Biochemist: The target is a bacterial single-stranded DNA-binding protein: MASLNKIILVGRLTENPEIRTTVDGIPIVRFQLSVERRRIGAAPNGIDVIDVVAWRALAEYISANLSKGQIALVEGRIQNRSYEKNSGGRYYVTEVVANNCVPLDIKKDGKPKQNEKTQEKGKTTEEEIDYLGEDLPF

The starting design is an 82-residue minibinder: MEFILNARAIRRSYRRLKRMLRIAEAEGDKRNISDMRIAVIAFRYAKRINDGGLIYIEIGGMSEKSTRQIERIVYQAIAEDQ

Computed backbone of the complex, before any changes:
Amino acid sequence: MASLNKIILVGRLTENPEIRTTVDGIPIVRFQLSVERRRIGAAPNGIDVIDVVAWRALAEYISANLSKGQIALVEGRIQNRSYEKNSGGRYYVTEVVANNCVPLDIKKDGKPKQNEKTQEKGKTTEEEIDYLGEDLPF
Amino acid sequence: MEFILNARAIRRSYRRLKRMLRIAEAEGDKRNISDMRIAVIAFRYAKRINDGGLIYIEIGGMSEKSTRQIERIVYQAIAEDQ
Repeated sequence: MASLNKIILVGRLTENPEIRTTVDGIPIVRFQLSVERRRIGAAPNGIDVIDVVAWRALAEYISANLSKGQIALVEGRIQNRSYEKNSGGRYYVTEVVANNCVPLDIKKDGKPKQNEKTQEKGKTTEEEIDYLGEDLPF
Repeated sequence: MEFILNARAIRRSYRRLKRMLRIAEAEGDKRNISDMRIAVIAFRYAKRINDGGLIYIEIGGMSEKSTRQIERIVYQAIAEDQ
């Protein structure tokens, strides 16, 4: 029986990610990814809203490079967490712990930030061609 | 749309999605091109990270035309393993 441990989601961020720091100084960001699905017939499209958490350098990257409404690919694994309520019950949260998060918005005339990327100091020319290439870093 | 895929189904799907993207580019349907590009990226990523297990892929926000095209390709690739 093969186990399922890797998840890839493509959807839109529902709000700007806000980075936080744990008491131990570890960066963390939580956000929701909206994944709209087609429905058959007259019913409206369904929307899955998926909780995503990211840590450390990825949290910093997400908060700096992604915003509400952007399309992103999230790769990670499912994690269930439980918390105790003040009234003594427990509640359960299922979330995707992100291992990577990649913006997929291809600007037509949007202005990507001209931030330094580790791949190049100049520009991002290969972004549109690299997505179709085979041996490209990305 | 949602799939659970093994390594062979991922590789077949990726190859065939790339071919469909070229057809979409030749036809000039801009929404279909954009949707297929996203699907190709998602499956290329899946191929790169696969270590022999199953991968769940969920992609949203696509047109009905693109959804039908992608589902046909991927379901056929899955069926060829079974």

How does it sit on the target?

Structural biologist: All structures and outcomes here come from comparing computed models, not from measurement. The binder's second strand pairs with a target strand, with Tyr56, Glu58 and Gly60 making backbone hydrogen bonds along the target's Lys6, Ile8 and Val10. Its second helix lies across the target's sheet, where Ile38, Ile41, Tyr45 and Ile49 cover a patch that includes the target's Ile8, Val10, Leu73 and Leu104.

Biochemist: After Leu54Phe and Gly60Leu, how well does this binder bind?

Structural biologist: Far less well, by prediction. Originally, binder loop residue Leu54 rests against the target's Leu4, and Gly60 bonds to the backbone of the target's Val10. The mutant cannot be placed reliably on the target. Leucine may crowd a spot where glycine fits, but either mutation could be responsible. The starting design remains the current lead.

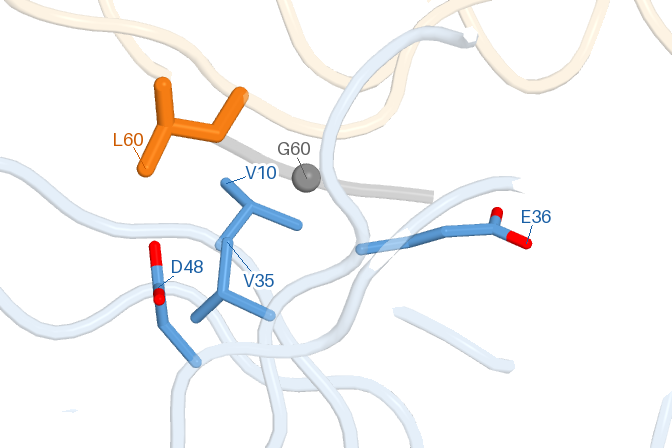
Gly60Leu near target Val10, Val35, Glu36 and Asp48, with the old residue in gray, the new one in orange and the target's residues in blue. Dashes in these pictures mark polar contacts in a single prediction; a bond that most other predictions lack is treated as absent in the text.

Biochemist: Are Glu25Arg and Asp51Gln bad news for binding?

Structural biologist: No, the prediction is neutral. Position 25, in the binder's first helix, has no lasting contact with either charge. In a loop, Gln51 gives up the salt bridge from Asp51 to the target's Lys6, which suggests that bridge is dispensable. Neither mutation is kept.

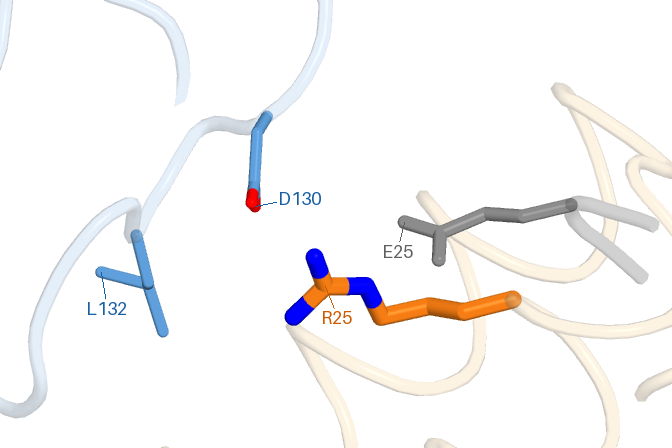
Glu25Arg, shown with target Asp130 and Leu132.

Biochemist: Is it true that Tyr45His with Leu54Pro would leave binding unaffected?

Structural biologist: No, binding is predicted to rise. In the second helix, Tyr45 lies against the target's Ile8, Leu73 and Glu75 and hydrogen-bonds to its Asn100. The smaller histidine touches all of these without that bond, while Pro54 keeps the contact with target Leu4. The binder moves, and its Arg48 loses a hydrogen bond to the backbone of target Phe138. Histidine may fit more easily, or proline may stiffen the loop, but this design cannot separate them. Both go into the current lead.

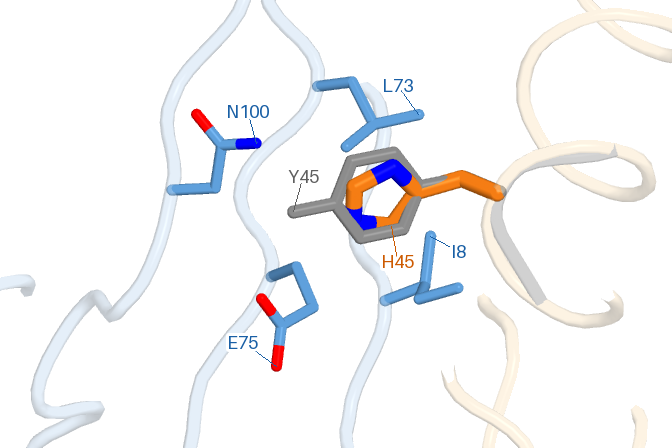
Tyr45His among target Ile8, Leu73, Glu75 and Asn100, with the earlier binder superimposed on the new placement.

Biochemist: How does binding fare after Ile57Thr?

Structural biologist: It is probably weaker, so Ile57 stays. Both side chains reach from the second strand to the target's Ile8, but threonine is smaller and brings a hydroxyl, which plausibly suits that hydrophobic neighbour less. The binder also resettles, putting its Glu2 near the like charge of target Asp48.

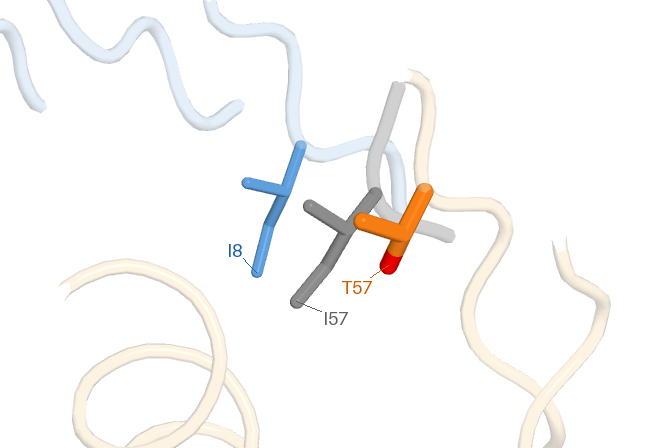
Ile57Thr beside target Ile8.

Biochemist: Does Arg19Pro hurt binding?

Structural biologist: No, predicted binding is about the same. Neither residue at this first-helix position holds on to the target. Proline can disturb a helix, and the binder does shift, separating its Ile57 from target Ile8, yet there is no clear cost. The current lead keeps arginine.

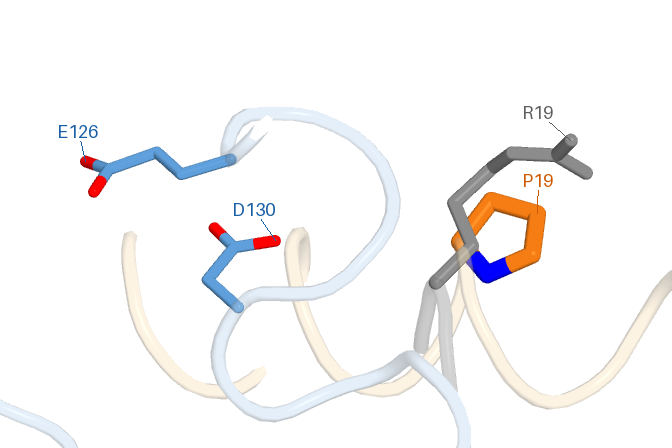
Arg19Pro, shown with target Glu126 and Asp130.

Biochemist: Would Glu58Lys leave binding as it is?

Structural biologist: No, the models favor it. Glu58, on the second strand, touches the target's Val35 but holds a negative charge near its Asp48. Lysine preserves the backbone bonds to target Ile8 and Val10, forms a salt bridge with Asp48, and lays its long chain against the target's Leu9, Val35 and Ile50. Turning repulsion into attraction while adding packing likely explains the gain. As the binder adjusts, its Glu64 also pairs with target Arg38. Lys58 joins the current lead.

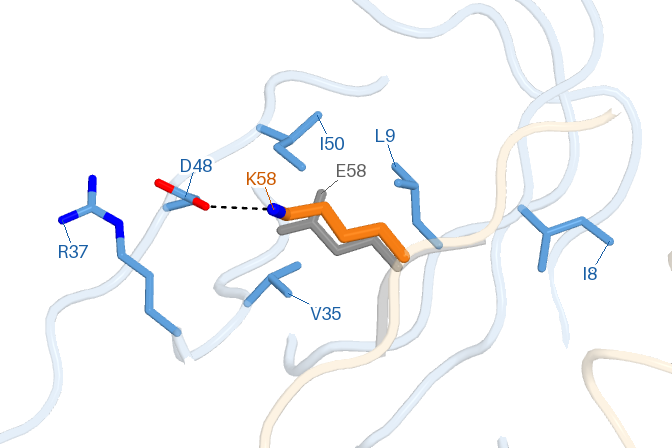
Glu58Lys among target Ile8, Leu9, Val35, Arg37, Asp48 and Ile50.

Biochemist: With Arg37Val and His45Phe, how well does it bind?

Structural biologist: Probably far less well. Both sit in the second helix, where Arg37 is near the target's similarly charged Lys108 and His45 touches its Leu73. The mutant docks in another arrangement, with Val37 grazing target Ile8 and Phe45 against target Val10. The added hydrophobic surface may encourage that rearrangement, though I cannot blame either mutation alone. Both are dropped.

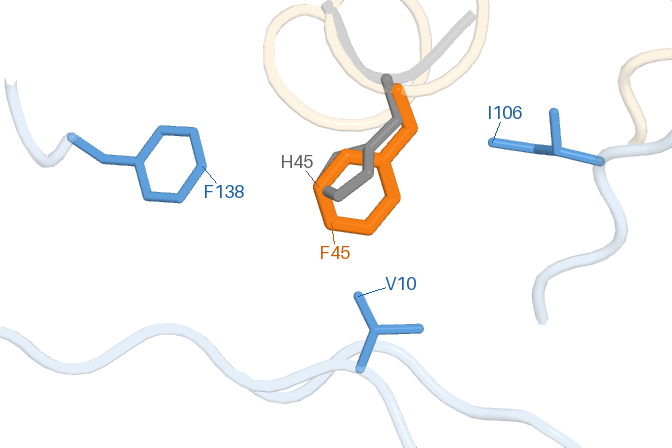
His45Phe with target Val10, Ile106 and Phe138, the earlier binder superimposed on the new placement.

Biochemist: Is Ala77Glu bad for binding?

Structural biologist: No, it is computed to be neutral. This third-helix position makes no persistent contact as alanine or glutamate, so the new charge appears to have nothing to act on. The current lead is unchanged.

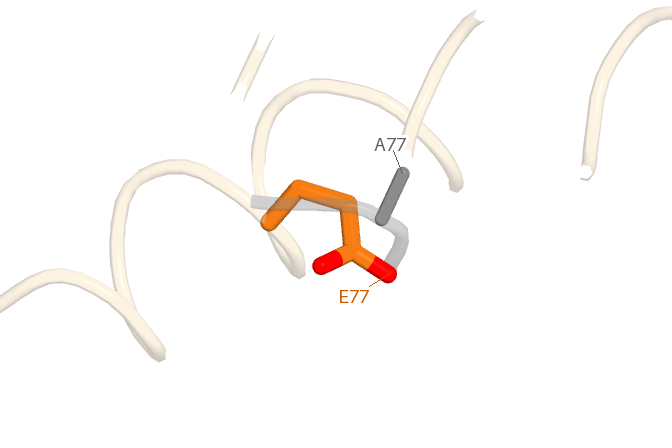
Ala77Glu, with no target residue near enough to draw.

Biochemist: Is binding unaffected by Arg37Lys together with Thr67Ala?

Structural biologist: Essentially yes, in the prediction. Arg37 sits near target Lys108, whereas Lys37 has no regular partner. In the third helix, Ala67 touches target Arg38 as threonine does. Elsewhere, binder Glu71 reaches that arginine, and the target's Lys6 gains a hydrogen bond from the backbone of binder Ile49 while losing touch with binder Asp51. These exchanges may cancel, and neither mutation is carried forward.

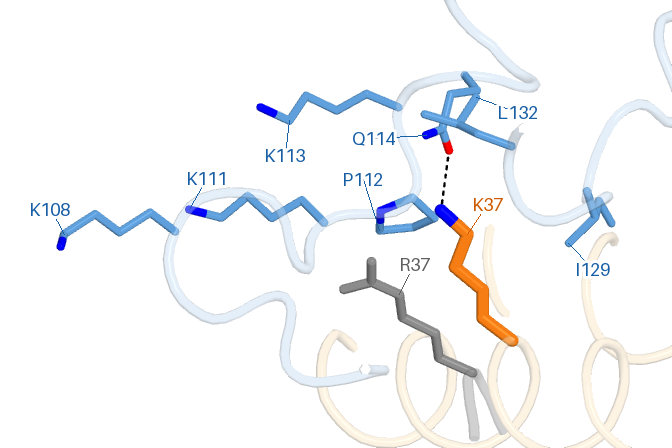
Arg37Lys, with target residues including Lys108, Lys111, Lys113 and Leu132.

Biochemist: After Ile49Ser, how well does the binder hold on?

Structural biologist: Probably about as well as before. Ile49, in the second helix, leans on the target's Ile8 and Glu75. Serine leaves Ile8, but touches target Lys6 and hydrogen-bonds to Glu75, while the binder moves and its Asp51 parts from Lys6. A polar bond seems to compensate for lost hydrophobic packing. The current lead retains isoleucine.

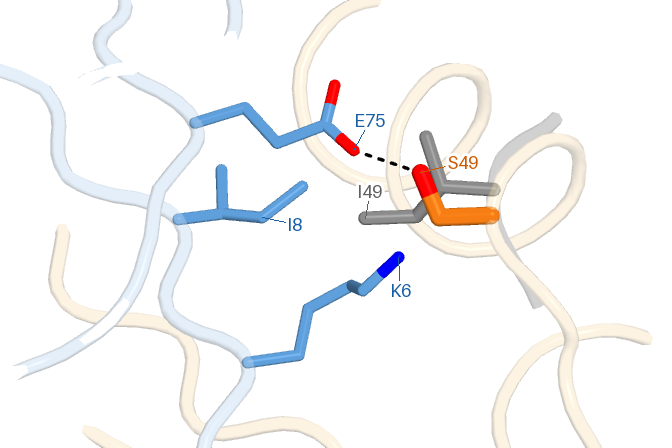
Ile49Ser beside target Lys6, Ile8 and Glu75.

Biochemist: Does binding suffer with Glu64Asp?

Structural biologist: No, it is expected to hold level. Glu64, in the third helix, makes a salt bridge with target Arg38. With the shorter aspartate, the binder repositions and that contact lapses, so the bridge appears to contribute little. Glu64 stays.

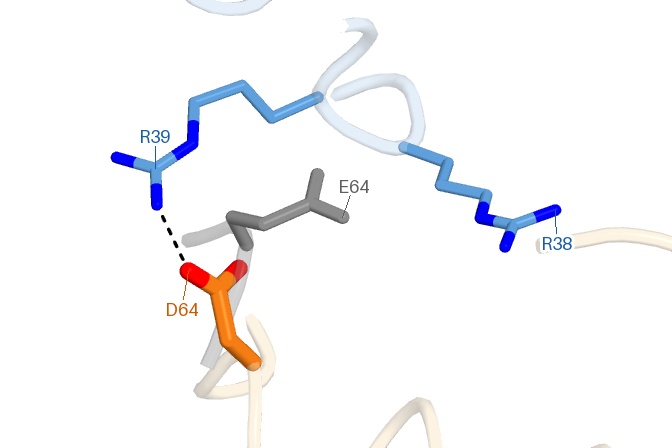
Glu64Asp near target Arg38 and Arg39.

Biochemist: Is it true that Gly61Tyr would make no difference?

Structural biologist: No, predicted binding improves. Gly61, in the loop after the second strand, only brushes the target's Glu36. Tyrosine spreads over the target's Gly11, Arg12, Ser34, Val35, Glu36 and Ile71, and hydrogen-bonds to Ser34. Its ring and polar tip seem to use surface that glycine leaves empty. In the accompanying shift, binder Glu71 meets target Arg38, and binder Tyr56 leaves target Leu4. This design becomes the current lead.

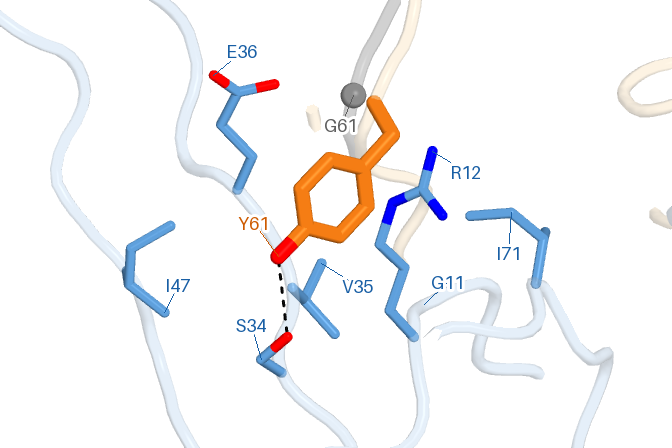
Gly61Tyr among target Gly11, Arg12, Ser34, Val35, Glu36, Ile47 and Ile71.

Biochemist: How good is binding after Lys58Ser and Ile59Leu?

Structural biologist: Much poorer, according to the models. Ser58 maintains the strand's backbone bonds but loses the salt bridge to target Asp48 and the packing against target Leu9, Val35 and Ile50. Leu59 touches target Val10, as isoleucine does. The binder shifts, gaining a bridge from its Arg44 to target Asp130 and a contact from its Tyr56 to target Leu9, without recovering the loss. Removing lysine is the likelier cause, although the mutations are not separated. Neither is kept.

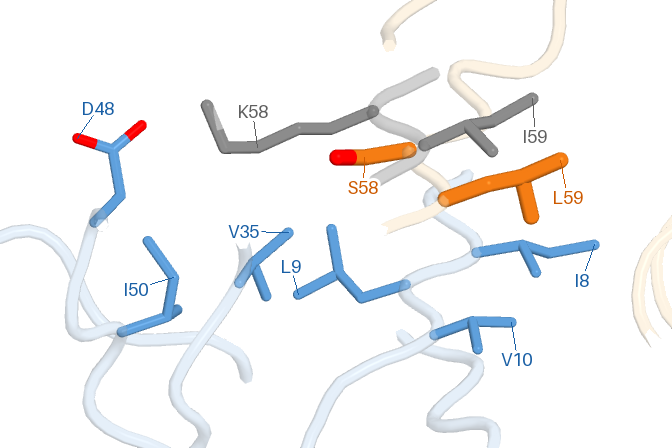
Lys58Ser and Ile59Leu with target Ile8, Leu9, Val10, Val35, Asp48 and Ile50.

Biochemist: Is Pro54Leu, which restores the starting residue, bad news?

Structural biologist: No, it is predicted to be neutral. Both residues contact target Leu4, and leucine, which has the backbone NH that proline lacks, adds a backbone hydrogen bond with target Ser3. This hints that histidine matters more in the earlier Tyr45His and Leu54Pro pair, though the surrounding design now differs. Pro54 remains in the current lead.

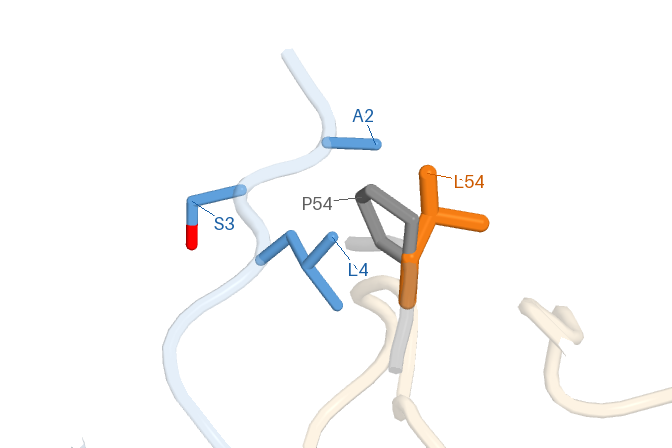
Pro54Leu beside target Ala2, Ser3 and Leu4.

Biochemist: Would binding be unchanged by Ala46Tyr?

Structural biologist: No, it is predicted to fall sharply. Ala46, in the second helix, makes only glancing contact with target Ile8, and with tyrosine there is no trustworthy model of the complex. My inference is that the ring has too little room between the binder's helix and the target's sheet. Alanine stays.

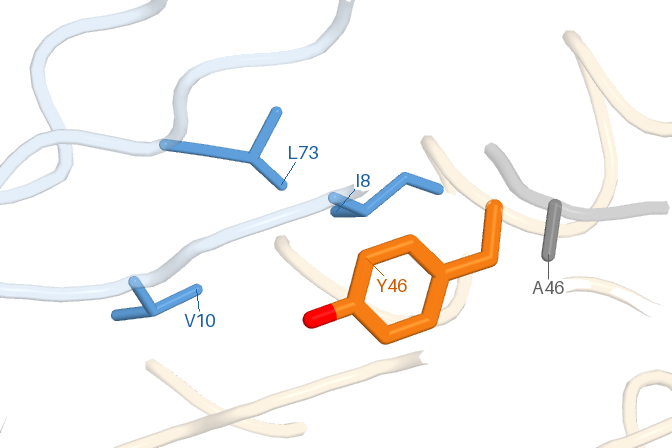
Ala46Tyr, shown with target Ile8, Val10 and Leu73.

Biochemist: After Lys18Met, how well does it bind?

Structural biologist: Probably much as before. Lys18, in the first helix, touches Asp135 in the target's acidic tail, and methionine finds no consistent partner. That contact seems to matter little, and the current lead stands.

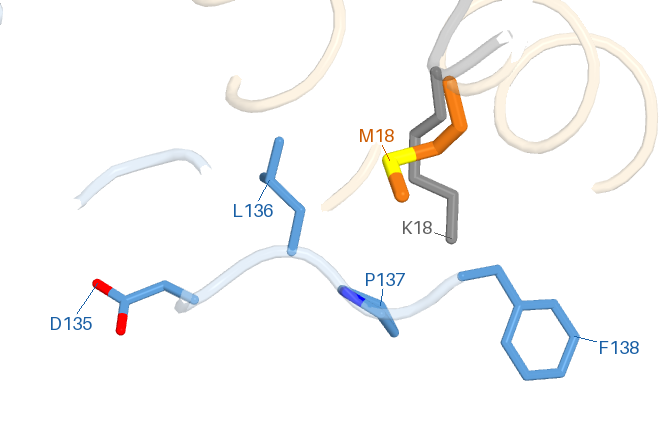
Lys18Met with target Asp135, Leu136, Pro137 and Phe138.

Biochemist: Does Ile38Leu harm binding?

Structural biologist: Yes, modelled binding suffers. From the second helix, Ile38 fits against the target's Val10 and Leu104. Leucine keeps Leu104 but trades Val10 for target Ile71 as the binder shifts. The side chains are alike in size and hydrophobicity, so isoleucine's branching probably fits this patch better. The current lead keeps Ile38.

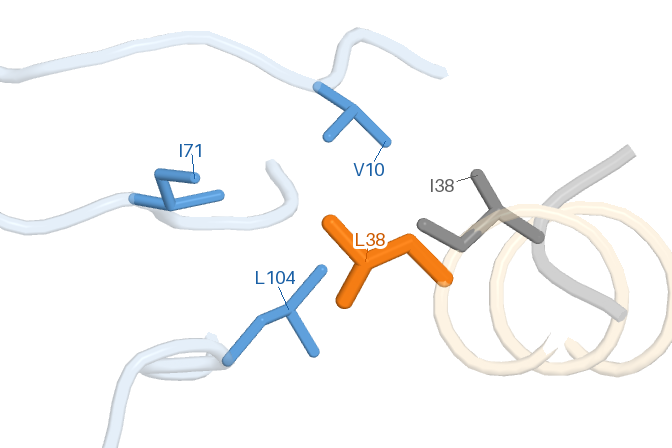
Ile38Leu among target Val10, Ile71 and Leu104.

Biochemist: Is it true that Arg44Gln would leave binding unaffected?

Structural biologist: Yes, as far as the predictions show. Arg44, in the second helix, forms a salt bridge with target Glu134, whereas glutamine only skims target Asp130. This link to the acidic tail also looks expendable. The mutation is not adopted.

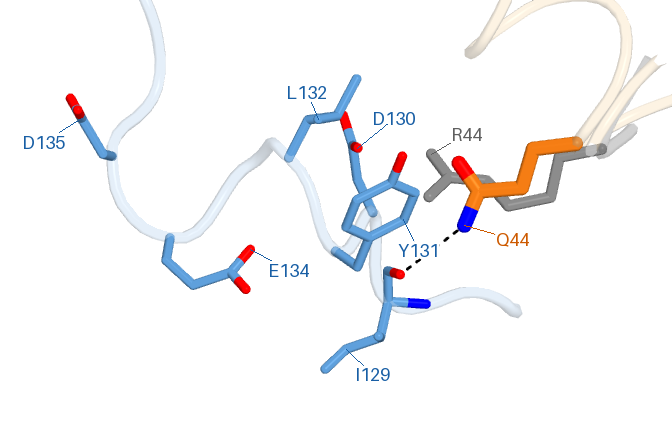
Arg44Gln, with target residues including Asp130, Leu132, Glu134 and Asp135.

Biochemist: Which design comes out best overall?

Structural biologist: The one carrying Tyr45His, Leu54Pro, Glu58Lys and Gly61Tyr. It is predicted to bind far better than the starting design, and its interface is modelled with confidence. Its sequence is: MEFILNARAIRRSYRRLKRMLRIAEAEGDKRNISDMRIAVIAFRHAKRINDGGPIYIKIGYMSEKSTRQIERIVYQAIAEDQ

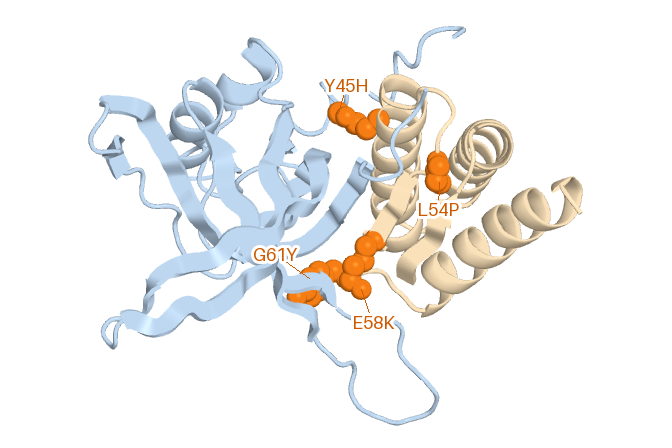
The whole final complex, with the target in pale blue, the binder in pale orange and the side chains changed by Tyr45His, Leu54Pro, Glu58Lys and Gly61Tyr as orange spheres.

Biochemist: What does this target want from a binder?

Structural biologist: The predictions favor a strand that pairs with the backbone of the target's Lys6, Ile8 and Val10, supported by well-matched side chains. Binder position 58 does best with lysine, long and positive, reaching target Asp48 across hydrophobic surface. Position 61 benefits from tyrosine, which covers the surface around target Ser34 and hydrogen-bonds to it. Position 57 prefers isoleucine to polar threonine. On the binder's second helix, the models favor isoleucine over leucine at 38, small alanine at 46 and, less certainly, histidine at 45.

They disfavor a bulky ring at binder position 46. They also advise caution with Leu54Phe plus Gly60Leu, Arg37Val plus His45Phe, and Lys58Ser plus Ile59Leu, although each of those large losses belongs to a pair. Binder position 49 accepts isoleucine or serine, and outlying charged contacts with the target's Lys6, Arg38 and acidic tail can each be lost at little predicted cost. The models favor preserving the paired strand and the close hydrophobic fit of the helix beside it.